# Reading the interface of a minibinder against a Gemmatimonas protein

The target was the carboxypeptidase regulatory-like domain-containing protein from Gemmatimonas, or possibly one domain of it.

Target sequence: MKAAAGLALLMGGCDMANCVAMPCPLPIAVEGVVTNAAGGPLPGLFVDVVAPFTTRVSCDATTGRCVVPGNAGNYTLRFGATGYQTVERSVSVARVRATTDCGCDAATTQQVSLTLVPL

Starting minibinder: GYEYLFSFYKDDKYTDFNLFAKDKDGKLSALLNAEFDENGKIVKLSGNKVPDVKDDILEVLKKLFKKHNIEFDEKLEKAVKEFLEKQQ

Structure prediction before any mutation:
């Protein structure tokens, strides 16, 4: 835990980057294509993000496309659909650092392709 | 209403946290990212003003730090407060 990390910075006068308040688009961390065994749609398709934060993302059941926005991090994802077994995947999403001062960092989007099996 | 999500990440040289807002449709927006070097110095603050988010973002962040047992010291609080004020 780095509770004291920010303390030292403020004592010496704030050296905040001039990137403050610059809007940066939220990257796509994981892009998945999730289908049944025939390559077809899954009713109520979703992905649960278990880490690095906790939330559910609704997917496009017609195409099987799941888009998990987010920054670099270590993701634990659970894919599910009505009547199908849940599948868990862990992926590491690397940061791509901006090469210019105050540029926007990006994420190396991870691609996931999988098939769900009926309960 | 908005659901607020917090994540912590460390790569080889830097530590950061991210605060997201999730709307009722499930869309995520990046409200605040703070990046710290290996000595704990803030090296980047970024984020988007989301006009429909009316909550006190500083208070949201303090509650999330407390929930995760991370100290939210006075110097970090001042830096975040100044960042949010500049977004006005």
């Amino acid at each position: 835990m780095k509770a004291a990390a920010g303390l030292a910075l403020l004592m010496g006068g704030c050296d905040m980057a001039n990137c403050v308040a610059m809007p940066c688009p939220l990257p796509i961390a994981v892009e998945g294509v999730v289908t049944n065994a025939a390559g077809g749609p899954l009713p109520g398709l979703f992905v649960d993000v278990v880490a690095p934060f906790t939330t559910r993302v609704s997917c496009d059941a017609t195409t099987g496309r799941c888009v998990v926005p987010g920054n670099a991090g270590n993701y634990t994802l659970r894919f599910g659909a009505t009547g199908y077994q849940t599948v868990e995947r862990s992926v590491s999403v690397a940061r791509v650092r901006a090469t210019t001062d105050c540029g926007c960092d990006a994420a190396t989007t991870q691609q996931v392709s999988l098939t769900l099996v009926p309960l | 209403g908005y659901e607020y999500l917090f994540s912590f990440y460390k790569d080889d040289k830097y530590t950061d946290f991210n605060l997201f807002a999730k709307d009722k449709d499930g869309k995520l927006s990046a409200l605040l990212n703070a990046e710290f070097d290996e000595n704990g110095k803030i090296v980047k603050l970024s984020g988007n003003k989301v006009p429909d988010v009316k909550d006190d973002i500083l208070e949201v962040l303090k509650k999330l730090f407390k929930k995760h047992n991370i100290e939210f010291d006075e110097k970090l609080e001042k830096a975040v407060k100044e960042f949010l004020e500049k977004q006005q």

All structures and binding effects described here were computed rather than measured, so however plausible, they remain predictions.

## The binder's second helix

In the first step, K78E made predicted binding weaker than that of the starting design, which served as the template, the best design so far. Binder K78, in the second helix, had no stable target contact, yet reversing its charge left the complex without a reliable model. The contacts did not explain the loss.

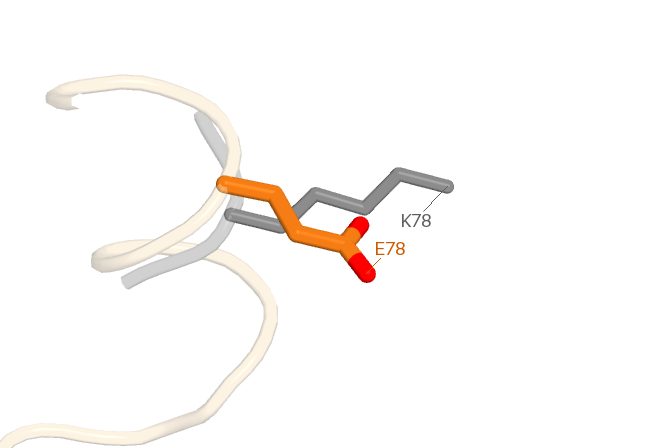
K78E, with the old side chain gray and the new one orange; target residues, blue in close-ups, were too distant to be drawn here. Throughout, dashed lines are the polar contacts of just the one model drawn; the text counts only contacts that most of the models share.

With K75N, the binder was predicted to hold the target less tightly. Binder K75 had rested against target L10, and the variant could not be placed with confidence. Lysine's long hydrocarbon stem may have offered the leucine a surface that short, polar asparagine could not. K75 stayed.

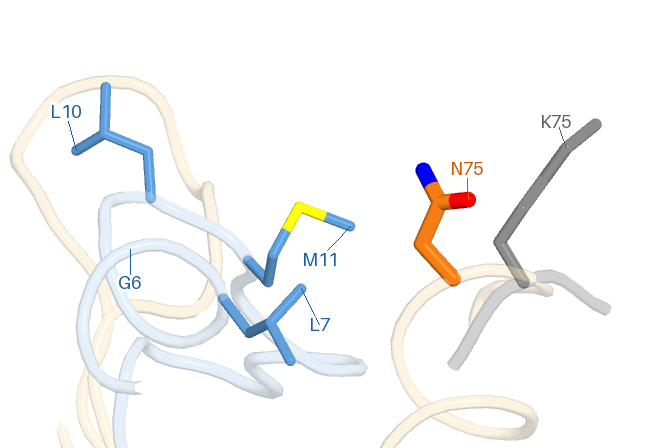
K75N, with target G6, L7, L10 and M11.

## Around the target's N-terminal helix

The predicted effect of K41A was unfavorable for binding. Binder K41, in a loop, had leaned on target L9, whereas alanine found no steady partner. The binder shifted: its Y14 gained a hydrogen bond and packing with target R95, and its L45 a backbone hydrogen bond with target A21. However, binder D11 lost its salt bridge to R95, and binder N18 and L28 lost their packing against target N71 and F53, respectively. The template was unchanged.

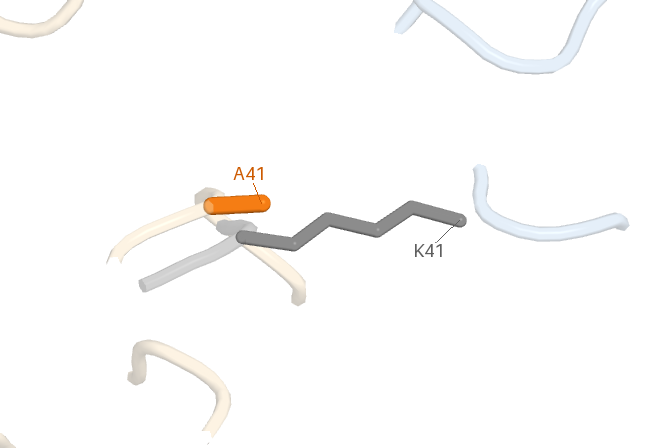
K41A, with the old binder laid onto the new pose and no target residue near enough to draw.

With K41E, the modelled association deteriorated sharply. No trustworthy arrangement emerged to show what became of the contact with target L9. Since removing the positive charge hurt and reversing it hurt more, both charge and packing may have mattered, and K41 was retained.

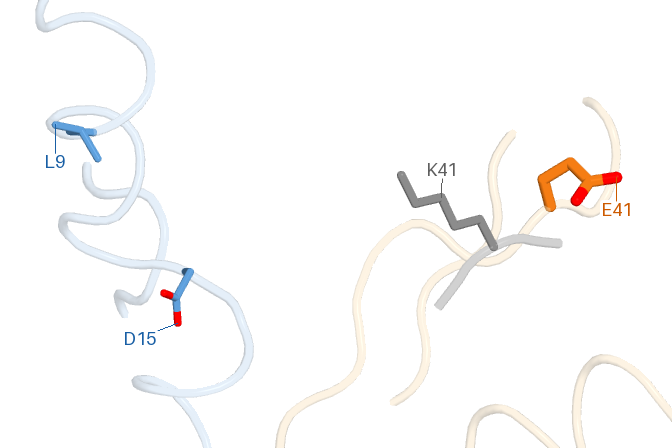
K41E, with target L9 and D15.

F36W made predicted binding much weaker and was dropped. Binder F36, on the third strand, had no persistent target contact, and the variant's placement was uncertain. The larger ring may have crowded its surroundings, but the contacts gave no explanation.

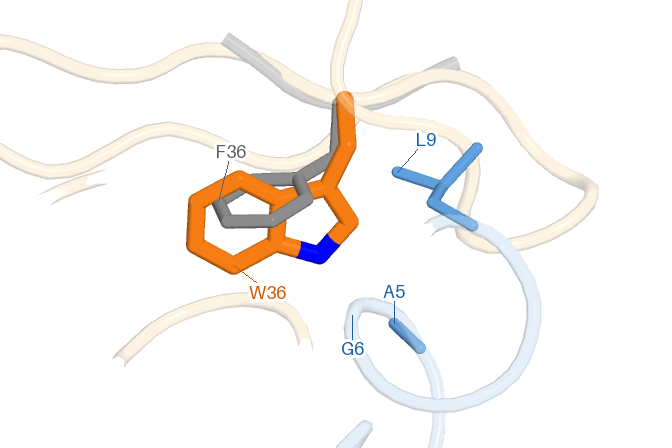
F36W, with the variant laid onto the earlier design's pose beside target A5, G6 and L9.

With I42M, the binder appeared in the prediction to bind less tightly. Its loop residue I42 had only grazed target L9, and methionine yielded no dependable complex. Perhaps a flexible, unbranched side chain supported the loop less well. The template kept isoleucine.

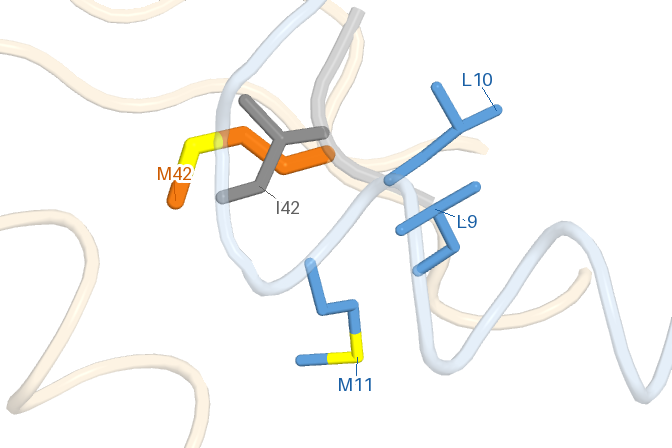
I42M, with target L9, L10 and M11.

## Across the binder's strands

The computed effect of K22Q was strongly unfavorable for binding. From the second strand, binder K22 had hydrogen-bonded to target T55 and the backbone of R56. Glutamine can also donate hydrogen bonds, but it is shorter and uncharged, so it may have failed to sustain these. The variant's model was too uncertain to confirm this, and K22 stayed.

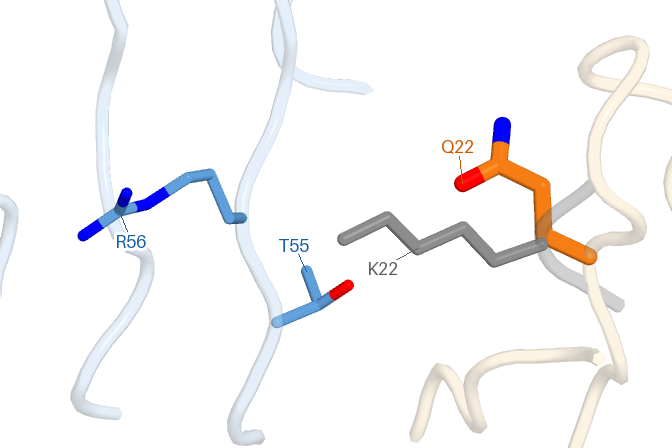
K22Q, with target T55 and R56.

With N18H, the predicted association seemed to hold. Binder N18, on the same strand, had both touched and hydrogen-bonded to target N71, while histidine kept only the packing. This suggested that the hydrogen bond was dispensable or that the ring compensated for it. With no clear gain, the replacement was not adopted.

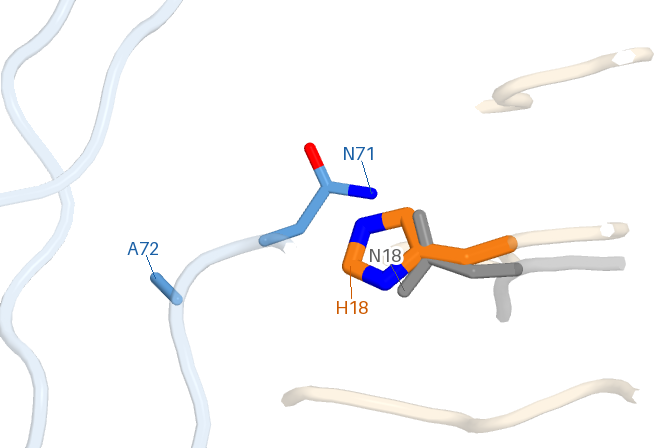
N18H, with target N71 and A72.

L45F made modelled binding weaker and was discarded. Binder L45, on the fourth strand, had brushed target C19, V20 and A21, and the variant had no convincing fit. Light contact evidently need not mean spare room for an aromatic ring, although crowding remained only an inference.

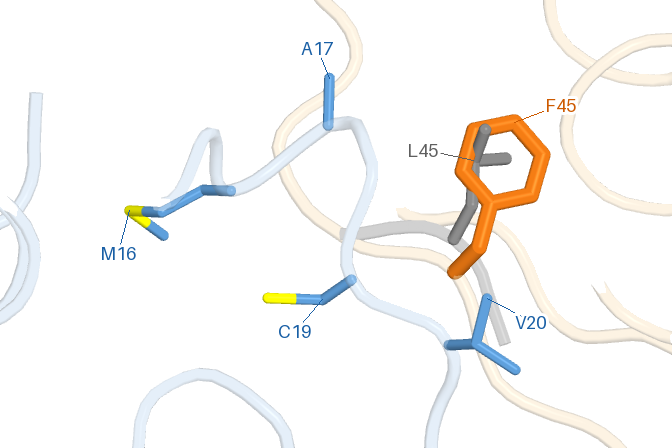
L45F, with target M16, A17, C19 and V20.

With Y9F, the binder was predicted to grip the target more tightly. Binder Y9, on the first strand, had lain against target A72 and G73. Phenylalanine preserved those contacts and also reached target R95 as the binder shifted. Losing the hydroxyl may have let the ring settle against the arginine's long side chain. This variant became the template.

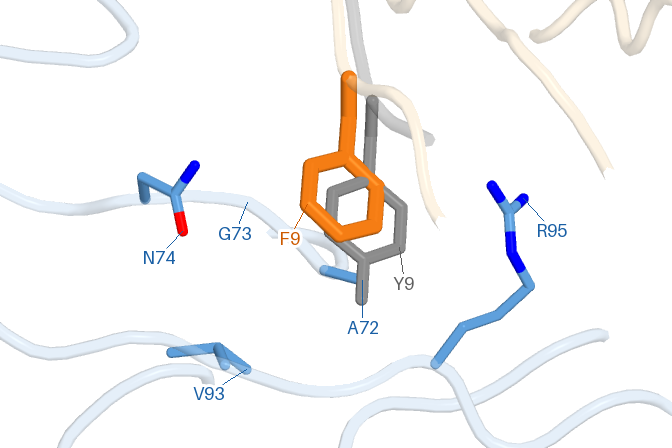
Y9F, with target A72, G73, N74, V93 and R95.

On this template, the expected effect of L45A was unfavorable for binding. Binder L45 had lightly touched target C19, and alanine skimmed C19 and V20 in a shifted complex. Such faint contacts explained little. With both a larger and a smaller residue faring worse, leucine's size may have suited the local structure, and it was kept.

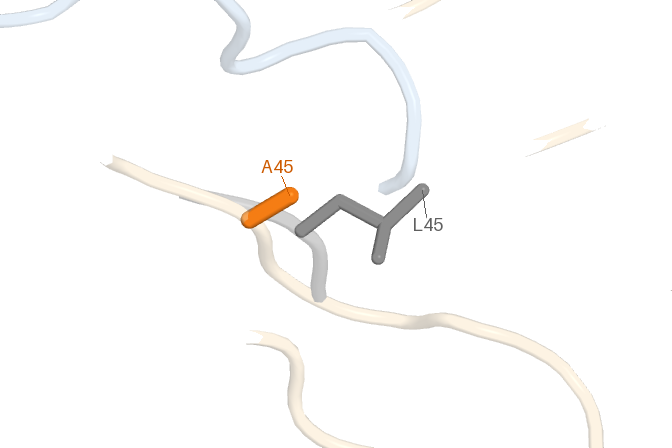
L45A, with no target residue close enough to be drawn.

## The binder's third strand and adjoining loop

With I42L, the computed association improved. In the template, binder I42 sat against target M16. Leucine touched M16 only lightly, but binder F36 gained a contact with target L10. Leucine branches farther from the backbone than isoleucine, which may have helped neighboring hydrophobic groups fit without introducing methionine's flexibility. The template now carried Y9F+I42L.

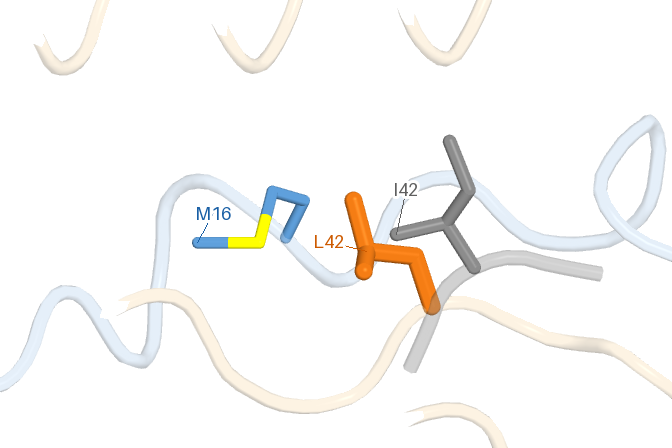
I42L, with target M16.

F36Y made predicted binding weaker. The binder's ring lost its hold on target L10, and binder F8 and I70 both parted from target L7, although binder K44 gained contact with target C19. Together with the tryptophan result, this suggested that the site tolerated added bulk or polarity poorly. F36 stayed.

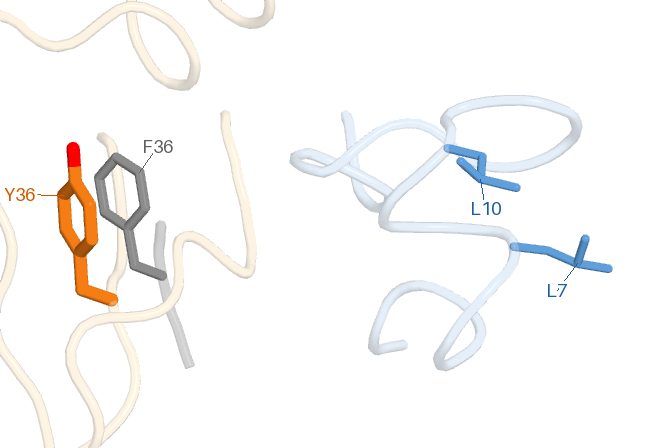
F36Y, with target L7 and L10.

With N33R, the binder was predicted to bind far less tightly. Binder N33 had just reached target N71. Arginine lay against target D105 and formed a salt bridge with it, but also brought its positive charge near target R95, while binder F8 lost contact with target L7. Repulsion may have outweighed the new attraction, a reason to inspect every charge around a salt bridge. The replacement was rejected.

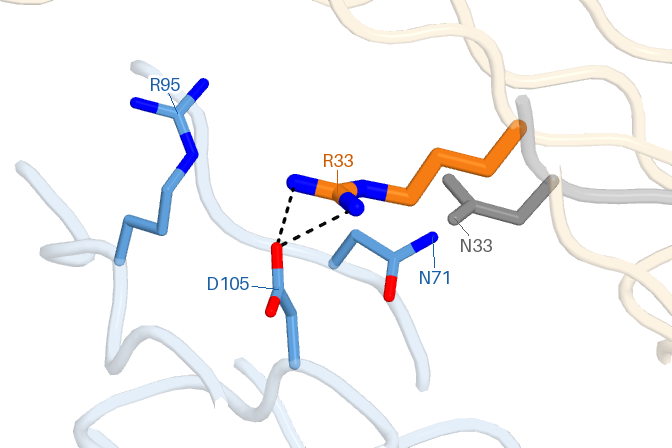
N33R, with target N71, R95 and D105.

## The patch around target F53 and the interface rim

The modelled effect of L5I was strongly unfavorable for binding. On the first strand, binder L5 had spanned target F53 and T55, whereas isoleucine met only F53. Binder K44 also moved clear of the like-charged target R97, but that did not rescue the design. Branching next to the backbone probably cost the reach to T55, and L5 was retained.

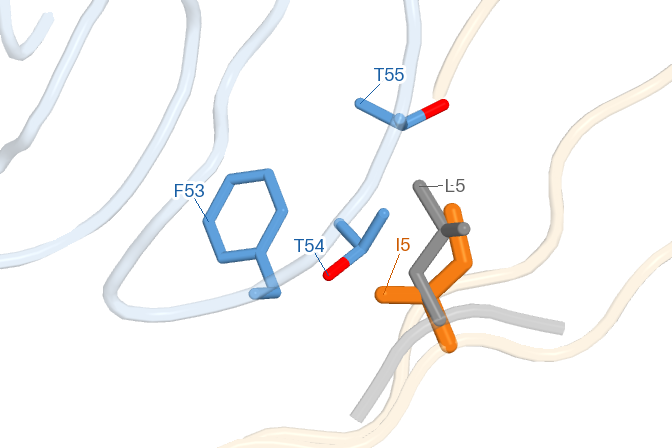
L5I, with target F53, T54 and T55.

With N39M, the predicted association remained about the same. Binder N39, in a loop, had made glancing contact with target L9, and methionine made no lasting contact. Binder F8 again separated from target L7, suggesting that this loss alone did not account for the earlier declines. The template was unchanged.

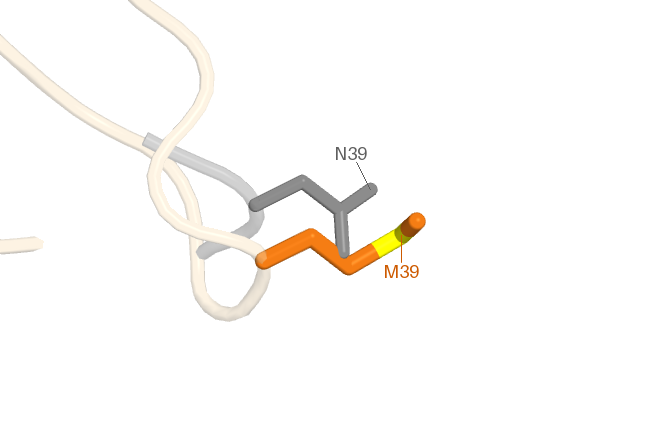
N39M, with no target residue within drawing distance.

F20I made predicted binding stronger and was carried forward. On the binder's second strand, isoleucine nestled against target L26 and F53, as phenylalanine had. Elsewhere, target R95 gained packing from binder Y14 and a salt bridge from binder E35. The smaller, strand-favoring side chain may have preserved the hydrophobic patch while letting the sheet sit better against R95.

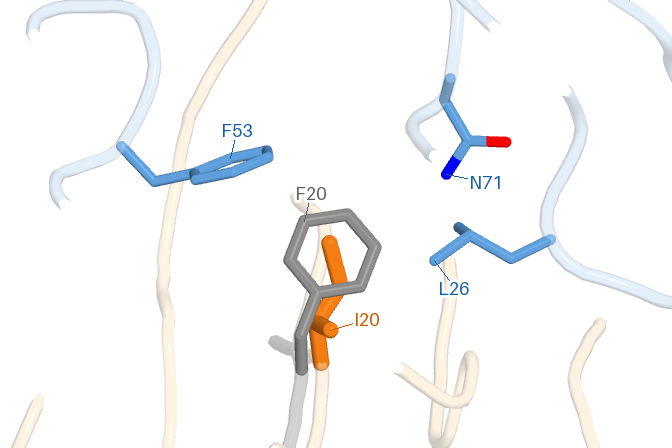
F20I, with target L26, F53 and N71.

## The interface as a whole

The best design was Y9F+I42L+F20I. It was predicted to bind far better than the starting design, and its interface was modelled with confidence.

Its sequence: GYEYLFSFFKDDKYTDFNLIAKDKDGKLSALLNAEFDENGKLVKLSGNKVPDVKDDILEVLKKLFKKHNIEFDEKLEKAVKEFLEKQQ

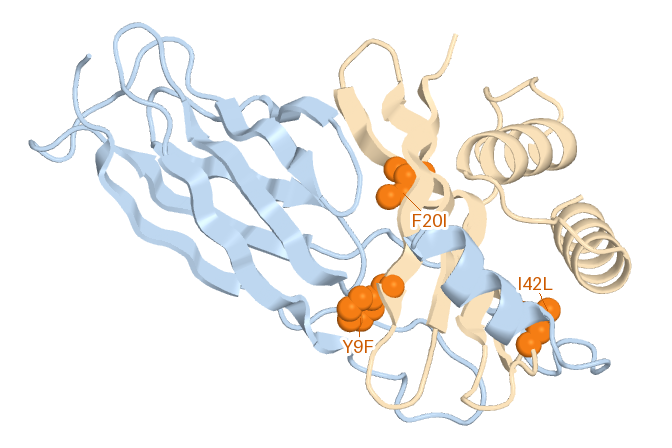
The whole final complex, with the target pale blue, the binder pale orange and the side chains that differ from the start as orange spheres.

The predictions favored hydrophobic side chains of particular shapes. On the binder, these were leucine at position 5 against target F53 and T55, isoleucine at 20 against target L26 and F53, and phenylalanine at 9 against target A72, G73 and R95. They also favored binder F36, L42 and L45, whose side chains may have served largely as support.

Among polar contacts, the predictions favored lysine at binder position 22 for hydrogen bonds to target T55 and R56, while position 18 accepted asparagine or histidine beside target N71. In the best model, binder D11, D16 and E35 formed salt bridges with target R95, and binder Y14 rested on target R95 and R97. Binder K44 paired with target D105, and the backbone of binder L45 and G47 hydrogen-bonded to the target stretch from C19 to C24. No step directly tested those acidic residues, Y14, K44 or G47.

The predictions disfavored arginine at binder position 33 near target R95, larger or more polar rings at 36, methionine at 42, phenylalanine or alanine at 45, and every tested replacement of the lysines at 22, 41, 75 and 78. They also argued against treating leucine and isoleucine as interchangeable, since leucine was favored at both 5 and 42.